# Side-chain swaps in an antibody Fv against a bleomycin resistance protein

The target was the bleomycin resistance protein from Phyllobacteriaceae: MDTTTIENCTPFVRVASMKLAIPFYSSIGFKEDWRRQFDSAFPIFLSVSRDGVRLFLSEHAGDGVLGTRLFLNVSDVDHFHAECVSNGVSVDEAPQDMAFGVRQMSLRDVDGNVLVFATPLPRRLF

The starting Fv, numbered sequentially along each chain, was: VH: EVQLVESGGGLVQPGGSLRLSCATSGFTFIDYSISWVRQPPGKALEWLGFINHENRDYTTEYSASVKGRFSISRDNSQSILYLQMNTLRAEDSATYYCARTEYDIVGLAYWGQGTSVTVSS VL: DIVMTQSPSSLAVSAGEKVTMSCKSSQSLRYFFSTKNLLAWYQQKPGQSPKLLIYWASKRASGVPDRFTGSGSGTDFTLTINGVQAEDLAVYYCKQLYKSSTFGGGTKLELK

The two are predicted to dock like this:
Amino acid sequence: MDTTTIENCTPFVRVASMKLAIPFYSSIGFKEDWRRQFDSAFPIFLSVSRDGVRLFLSEHAGDGVLGTRLFLNVSDVDHFHAECVSNGVSVDEAPQDMAFGVRQMSLRDVDGNVLVFATPLPRRLF
Amino acid sequence: EVQLVESGGGLVQPGGSLRLSCATSGFTFIDYSISWVRQPPGKALEWLGFINHENRDYTTEYSASVKGRFSISRDNSQSILYLQMNTLRAEDSATYYCARTEYDIVGLAYWGQGTSVTVSS
Amino acid sequence: DIVMTQSPSSLAVSAGEKVTMSCKSSQSLRYFFSTKNLLAWYQQKPGQSPKLLIYWASKRASGVPDRFTGSGSGTDFTLTINGVQAEDLAVYYCKQLYKSSTFGGGTKLELK
């Protein structure tokens, strides 16, 4: 066997302050897996996950730029929206149907990173 | 321009106390951790500890050689760093520097000129 | 604590010669997900404050001449001066920023 597959993707998400970022990601159900930091002043690198989806949050400027955009498929975006509202999360764009075949909403973290959550509409390919 | 200026050095008796100051300018003080480093006459540089920036709630770390005897604090309104040295010993005689940590380059790029401390009878 | 060991403690060379000095750490200084190492080199001329020469083990700080080259990774690091000049008379220190920041004992450079 001389083939291989790409199994998954873990995005790097740049944050300016982990102290400010953690409450946001925790409020939407991401939990800390592990962290790395050398001395206590060094930029923090954090792995967070929810439902098998992992993000690397990094204070290190070399790991990306502030304000990236992620598209996350979710099984029921209306239920996810209700979860966000009940947890006091400020919603950037409320759920709505899009011409490209998904129902989507968005959240914005303290650093301007945008998380788009979407559920496919029937008979669409995404 | 980034500047750090140490002061408060001098002659002190064994068992005494002394407080050093590091006046800073040319940068947003609360965004940076700042280290104290000393050098006994004719000897190597020795890192003593630092005080963290705002994002780490200004916590402190110390080398084993001074932990419990020295403390680092900061006055963020005046942009001044302090080193309180207690229970001084002859081996604490050195030039004391403050230096700002540059985490993007992993180094101490900005140093003061140093202040001299002599502990003797 | 991470122990930093520098060798030799001193050396003397003629102007224009190549100088190599060693810094070893008691554990790896590799930054994860990267080839970068959390090691810096400092130059201290007589009567002066230390000056940053090399960061990330191999990158020259601003204004540092091309004759200074840092190399190595993991636990073994080298500073090379290719064509020593009179103004290079100094003590050279390595320092790790991996955990509880420590300096090496220094290497004193003299001209014959």
């Amino acid at each position: 066997m001389d083939t291989t597959t790409i199994e998954n993707c873990t995005p790097f998400v740049r944050v300016a302050s982990m102290k400010l970022a953690i409450p946001f990601y925790s409020s939407i159900g991401f939990k800390e897996d592990w962290r790395r930091q050398f001395d206590s002043a060094f930029p923090i690198f954090l792995s967070v996950s929810r439902d098998g989806v992992r993000l690397f949050l990094s204070e290190h400027a070399g790991d990306g730029v502030l304000g990236t955009r992620l598209f996350l498929n979710v099984s029921d975006v209306d239920h996810f929206h209700a979860e966000c509202v009940s947890n006091g999360v400020s919603v950037d764009e409320a759920p709505q149907d899009m011409a490209f075949g998904v129902r989507q909403m968005s959240l914005r973290d303290v650093d301007g990173n945008v998380l788009v959550f979407a559920t496919p509409l029937p008979r669409r390919l995404f | 321009e980034v500047q750090l200026v140490e002061s408060g050095g001098g002659l002190v008796q064994p068992g005494g106390s002394l407080r050093l100051s590091c006046a800073t300018s040319g940068f947003t003080f609360i965004d940076y951790s700042i280290s104290w480093v000393r050098q006994p006459p004719g000897k190597a540089l020795e890192w003593l500890g630092f005080i963290n920036h705002e994002n780490r709630d200004y916590t402190t770390e110390y080398s084993a050689s001074v932990k419990g005897r020295f403390s680092i604090s900061r006055d963020n309104s005046q942009s001044i760093l302090y080193l309180q040295m207690n229970t001084l010993r002859a081996e604490d005689s050195a030039t004391y520097y403050c230096a700002r940590t540059e985490y993007d380059i992993v180094g101490l790029a900005y140093w003061g000129q140093g202040t001299s401390v002599t502990v003797s009878s | 604590d991470i122990v930093m060991t520098q060798s030799p403690s001193s050396l003397a060379v003629s102007a224009g010669e190549k100088v190599t000095m060693s810094c070893k750490s008691s554990q790896s200084l590799r930054y994860f997900f990267s080839t970068k190492n959390l090691l810096a080199w400092y130059q201290q001329k007589p009567g002066q404050s230390p000056k940053l020469l090399i960061y990330w083990a191999s990158k020259r700080a601003s204004g540092v001449p091309d004759r200074f080259t840092g190399s190595g990774s993991g636990t073994d690091f080298t500073l090379t001066i290719n064509g020593v000049q009179a103004e290079d008379l100094a003590v050279y220190y390595c320092k790790q920023l991996y955990k509880s920041s420590t300096f090496g004992g220094g290497t004193k450079l003299e001209l014959k």

All structures, and all gains or losses in binding, were computed rather than measured.

## CDR-H3 and CDR-L1 at the target's aromatic residues

With heavy-chain Tyr103Glu and light-chain Tyr31Arg and Phe33Arg, predicted binding suffered greatly. The original rings had lain against target residues including Trp34, Phe38, Phe42 and Phe45. Three charges probably suited this nonpolar surface poorly, but the complex could not be modelled reliably.

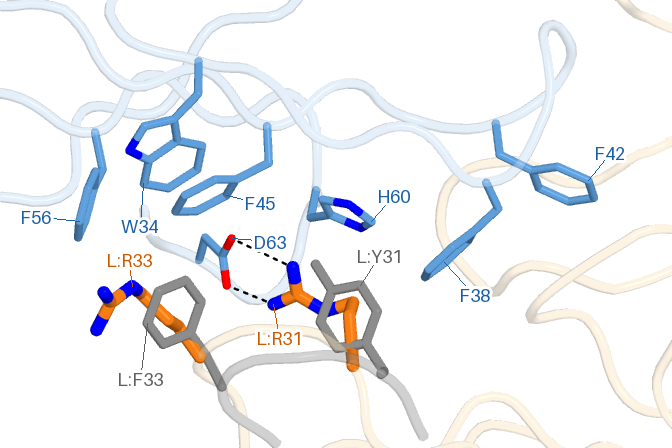
Light-chain Tyr31Arg and Phe33Arg near target Trp34, Phe38, Phe42 and Phe45, with old side chains gray, new ones orange and target residues blue. In every panel, a dashed line is a polar contact in that particular model; only those that persist from model to model count as bonds in the text.

In the heavy-chain Val106Met candidate, predicted recognition of the target was better. Valine had touched only target Phe42, whereas methionine also reached Pro43, suggesting that a longer nonpolar side chain covered this patch more fully. This candidate became the reference.

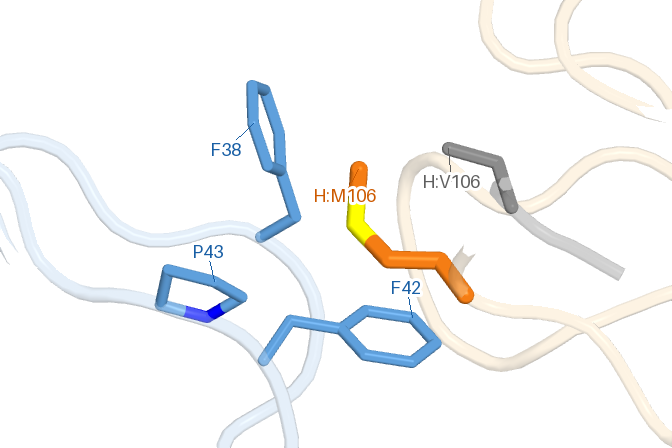
Heavy-chain Val106Met near target Phe38, Phe42 and Pro43.

A candidate combining heavy-chain Asn55Lys with light-chain Phe33Tyr and Leu38Arg was predicted to bind far more weakly than the reference. Asn55 had hydrogen-bonded to target Ser17, and both light-chain residues had met target phenylalanines. No dependable structure emerged to show which swap was responsible.

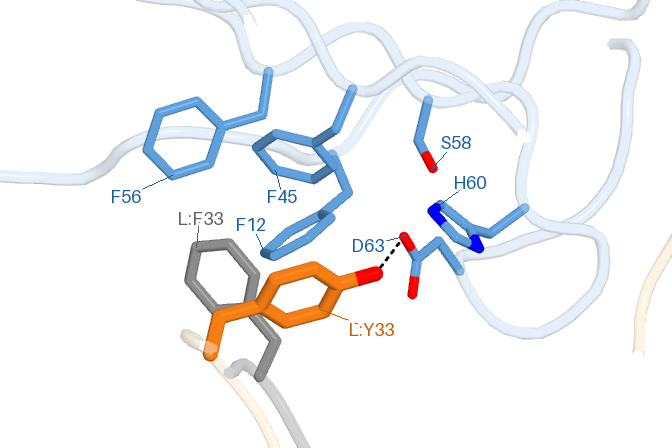
Light-chain Phe33Tyr near target Phe12, Phe45 and Phe56.

For heavy-chain Tyr103Met, binding was expected to fall. Methionine still touched target Phe42, Pro43 and Glu59, but lost the contact with Ala41 and the hydrogen bond to Glu59. A flexible chain apparently fitted here less well than a flat ring.

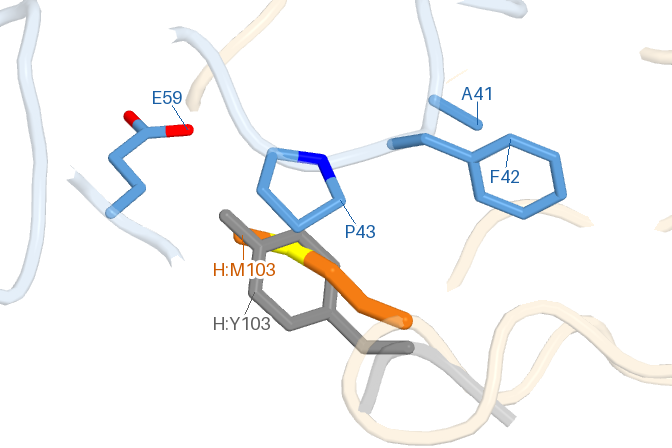
Heavy-chain Tyr103Met near target Ala41, Phe42, Pro43 and Glu59.

## CDR-H2 and its polar partners

Once heavy-chain Arg56Gln was introduced, the Fv became a much weaker binder in the model. Arginine had formed a salt bridge with target Glu59, hydrogen-bonded to the backbone of Ser40 and Phe42, and rested against Ile44. Shorter, uncharged glutamine only grazed the site, suggesting that both reach and charge mattered.

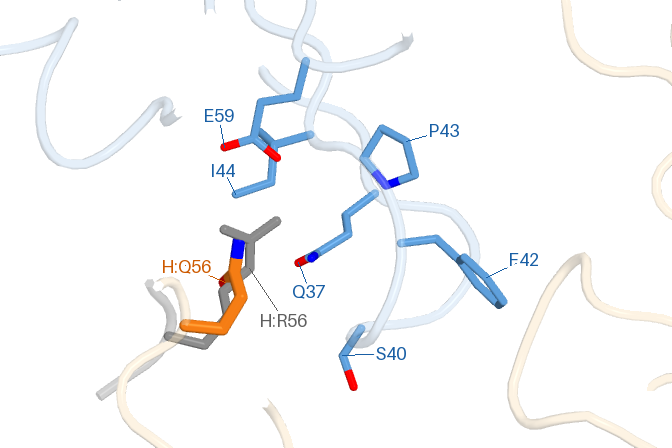
Heavy-chain Arg56Gln near target Ser40, Phe42, Ile44 and Glu59.

Relative to the reference, heavy-chain Asn55Leu gave a poorer predicted binder. Leucine, though similar in size, could not keep the hydrogen bond to target Ser17 and scarcely met the surface. The position appeared to need a polar group.

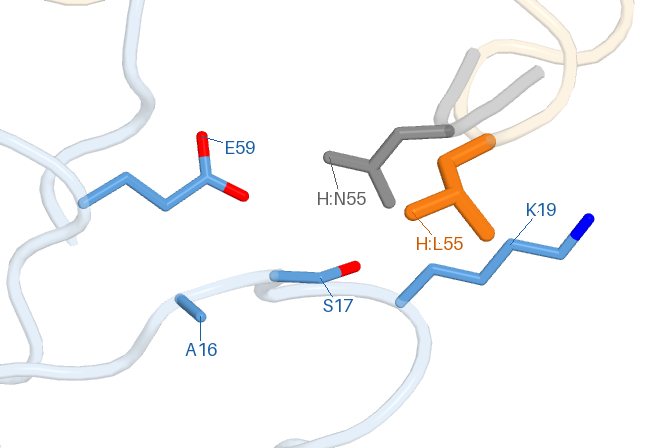
Heavy-chain Asn55Leu near target Ser17 and Lys19.

## The loops around target Phe38 and Phe42

With heavy-chain Tyr103Phe and light-chain Ser100Thr, predicted binding was essentially unaffected, and the reference stood. Phenylalanine kept the contacts with target Ala41, Phe42 and Pro43 without hydrogen-bonding to Glu59, so the ring seemed more important than the hydroxyl. Light-chain position 100 bonded to target Asp39 through the backbone, which threonine preserved.

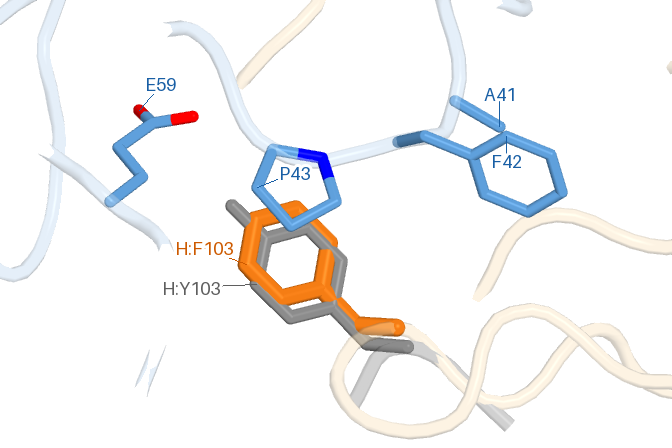
Heavy-chain Tyr103Phe near target Ala41, Phe42, Pro43 and Glu59.

In the candidate carrying light-chain Tyr31Met and Leu97Ser, modelled recognition was better. Methionine retained the tyrosine's contact with target Phe38 but not its hydrogen bond to Asp63. Serine settled against target Phe42, which leucine had only brushed. These contacts did not clearly explain the gain, and both swaps entered the reference.

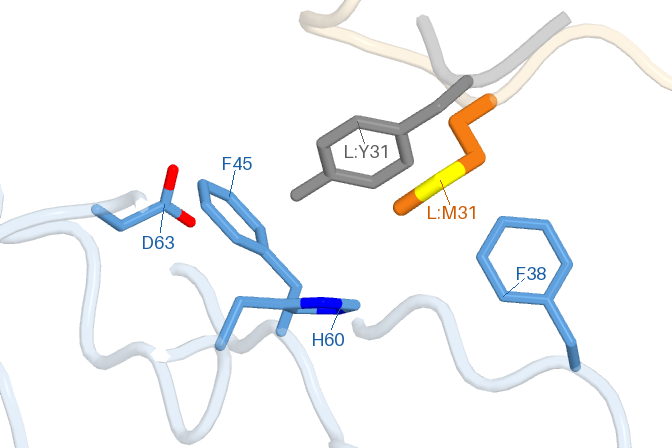
Light-chain Tyr31Met near target Phe38, His60 and Asp63.

A candidate with heavy-chain Asn55Asp and Thr101Ile and light-chain Phe33Gln was predicted to bind more strongly than the reference. Aspartate kept the hydrogen bond to target Ser17, although it sat near the like-charged Glu59. Isoleucine added target Ala41 to threonine's contact with Phe42. Glutamine stayed against target Phe45 while trading Trp34 and Phe56 for hydrogen bonds to His60 and Asp63. Added nonpolar contact or the new bonds may have helped, and all three swaps were carried forward.

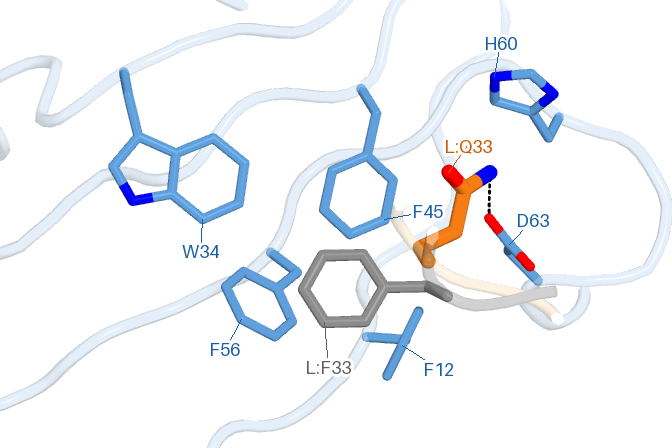
Light-chain Phe33Gln near target Trp34, Phe45, Phe56, His60 and Asp63.

## CDR-H2 and the neighbouring loops

For heavy-chain Arg56Ile with light-chain Tyr98Phe, binding was expected to fall sharply. Isoleucine lost the salt bridge to target Glu59 and the backbone hydrogen bonds, while phenylalanine preserved the contact with target Phe38. Given the earlier Arg56Gln result, losing the arginine was the likelier cause.

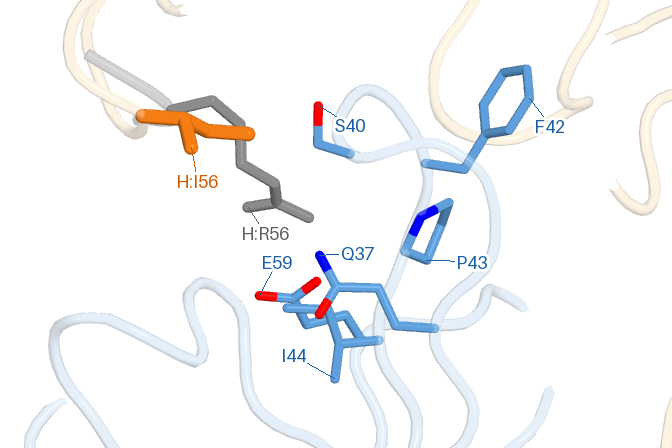
Heavy-chain Arg56Ile near target Ser40, Phe42, Ile44 and Glu59.

Once heavy-chain Thr59Asp and Tyr103Asn and light-chain Ser97Asp were introduced, the Fv became a far weaker predicted binder. Position 59 had contributed little contact and now made no lasting one. Asn103 kept only a glancing contact with target Pro43, and both Asp97 and heavy-chain Ile101 drew away from target Phe42. The added polarity probably disrupted packing around that ring.

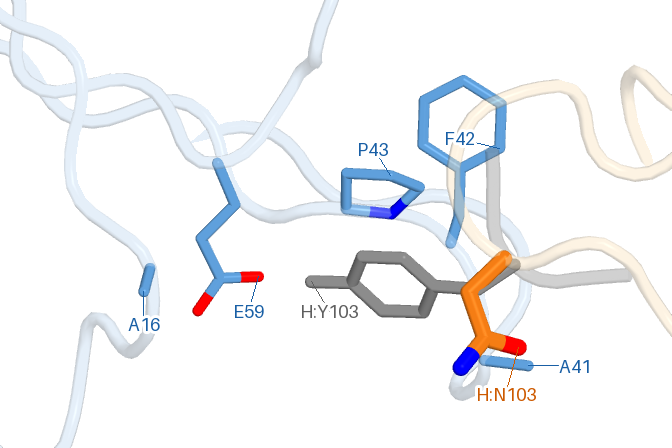
Heavy-chain Tyr103Asn near target Ala41, Phe42, Pro43 and Glu59.

Relative to the reference, heavy-chain Asp55Leu gave a much poorer binder in the model. Leucine removed the like-charge pairing with target Glu59 but again forfeited the hydrogen bond to Ser17, which appeared to matter more.

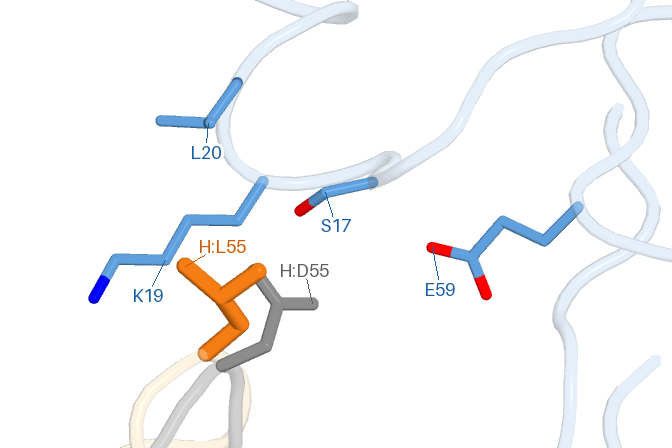
Heavy-chain Asp55Leu near target Ser17, Lys19, Leu20 and Glu59.

With heavy-chain Phe50His, Asp57Asn and Tyr103His, predicted binding suffered badly. His50 gained a hydrogen bond to target Ser40 but left Asp39, and Asn57 reduced the salt bridge with target Lys19 to a hydrogen bond. His103 lost target Ala41 and Glu59. Any of these losses could have contributed.

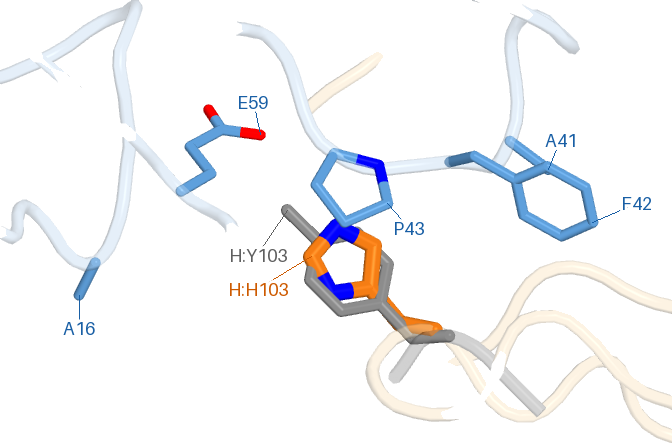
Heavy-chain Tyr103His near target Ala41, Phe42, Pro43 and Glu59.

## The light-chain side of the interface

In the candidate with heavy-chain Met106Gly and light-chain Gln33Phe and Tyr98Lys, predicted recognition was poorer. Glycine gave up nearly all of methionine's contact with target Phe38, Phe42 and Pro43, plausibly leaving a gap. Phe33 regained target Trp34 and Phe56 at the cost of the bonds to His60 and Asp63, while Lys98 still touched target Phe38. The effects could not be separated.

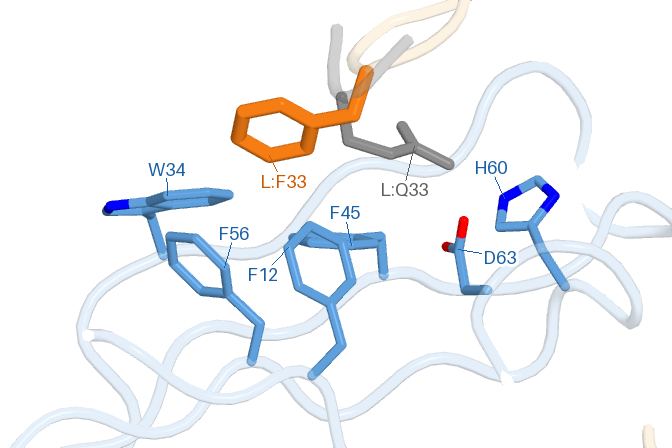
Light-chain Gln33Phe near target Trp34, Phe45, Phe56, His60 and Asp63.

The light-chain Tyr98Ser candidate was predicted to bind about as strongly as the reference, which was retained. Serine only skimmed target Phe38, where tyrosine had rested. That contact seemed dispensable, perhaps because other Fv residues also covered the ring.

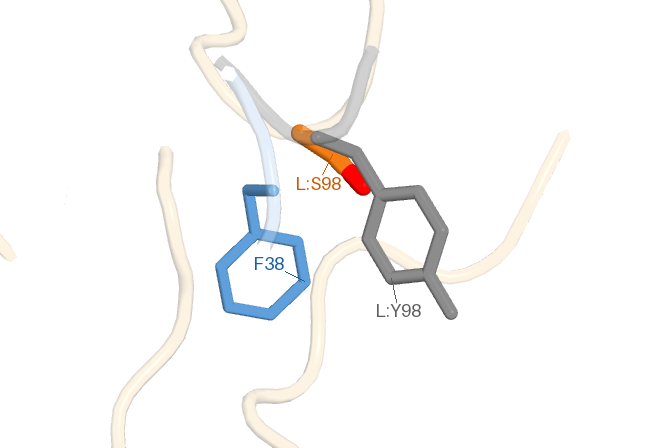
Light-chain Tyr98Ser near target Phe38.

For heavy-chain His53Asn with light-chain Phe32Arg, binding was expected to fall. Neither new residue held a stable contact. His53 had been marginal, but Phe32 had lain against target Trp34 and Arg36, where another positive charge may have been unwelcome. Light-chain Gln33 also lost its bond to target Asp63.

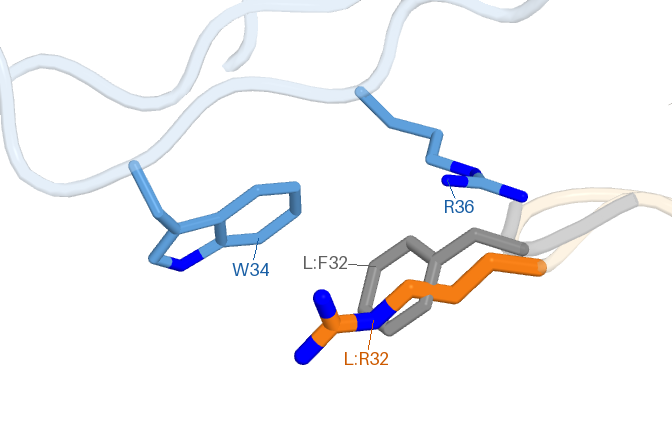
Light-chain Phe32Arg near target Trp34 and Arg36.

Once light-chain Ser101Asp was introduced, the Fv was neither clearly tighter nor clearly weaker in predicted binding, and the swap was not kept. A hydrogen bond to target Asp39 gave way to a like-charge pairing. The contacts did not explain why this was tolerated.

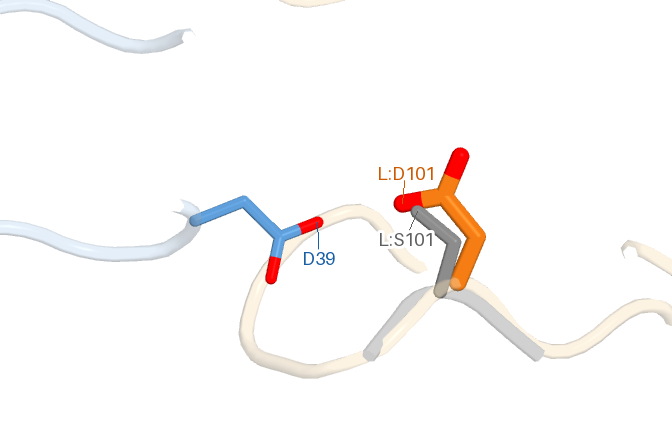
Light-chain Ser101Asp near target Asp39.

## The interface as a whole

The best design carried heavy-chain Asn55Asp, Thr101Ile and Val106Met and light-chain Tyr31Met, Phe33Gln and Leu97Ser. Its interface was modelled with confidence, and it was predicted to bind far better than the starting Fv.

Its sequence was: VH: EVQLVESGGGLVQPGGSLRLSCATSGFTFIDYSISWVRQPPGKALEWLGFINHEDRDYTTEYSASVKGRFSISRDNSQSILYLQMNTLRAEDSATYYCARIEYDIMGLAYWGQGTSVTVSS VL: DIVMTQSPSSLAVSAGEKVTMSCKSSQSLRMFQSTKNLLAWYQQKPGQSPKLLIYWASKRASGVPDRFTGSGSGTDFTLTINGVQAEDLAVYYCKQSYKSSTFGGGTKLELK

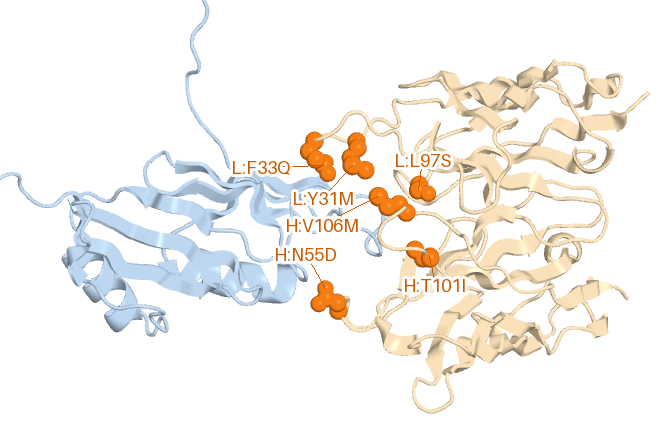
The final complex, with the target pale blue, the Fv pale orange and side chains that differ from the start as orange spheres.

The predictions favored nonpolar cover over target Phe38 and Ala41 to Pro43, with methionine at heavy-chain 106 and tyrosine or phenylalanine at heavy-chain 103. Beside this patch, they favored arginine at heavy-chain 56 for target Glu59 and the loop backbone, and a short hydrogen-bonding residue, asparagine or aspartate, at heavy-chain 55 for target Ser17.

Heavy-chain Ile101 and light-chain Met31, Gln33 and Ser97 were favored only as parts of combinations. Evidence for keeping heavy-chain Asp57 at target Lys19 and light-chain Phe32 at target Trp34 was similarly indirect. Light-chain 98, 100 and 101 tolerated the serine, threonine and aspartate tried there, respectively.

The predictions argued against replacing heavy-chain Arg56, putting leucine at heavy-chain 55 or removing the six-membered ring at heavy-chain 103. They also disfavored combinations that brought new charges against the target's aromatic residues.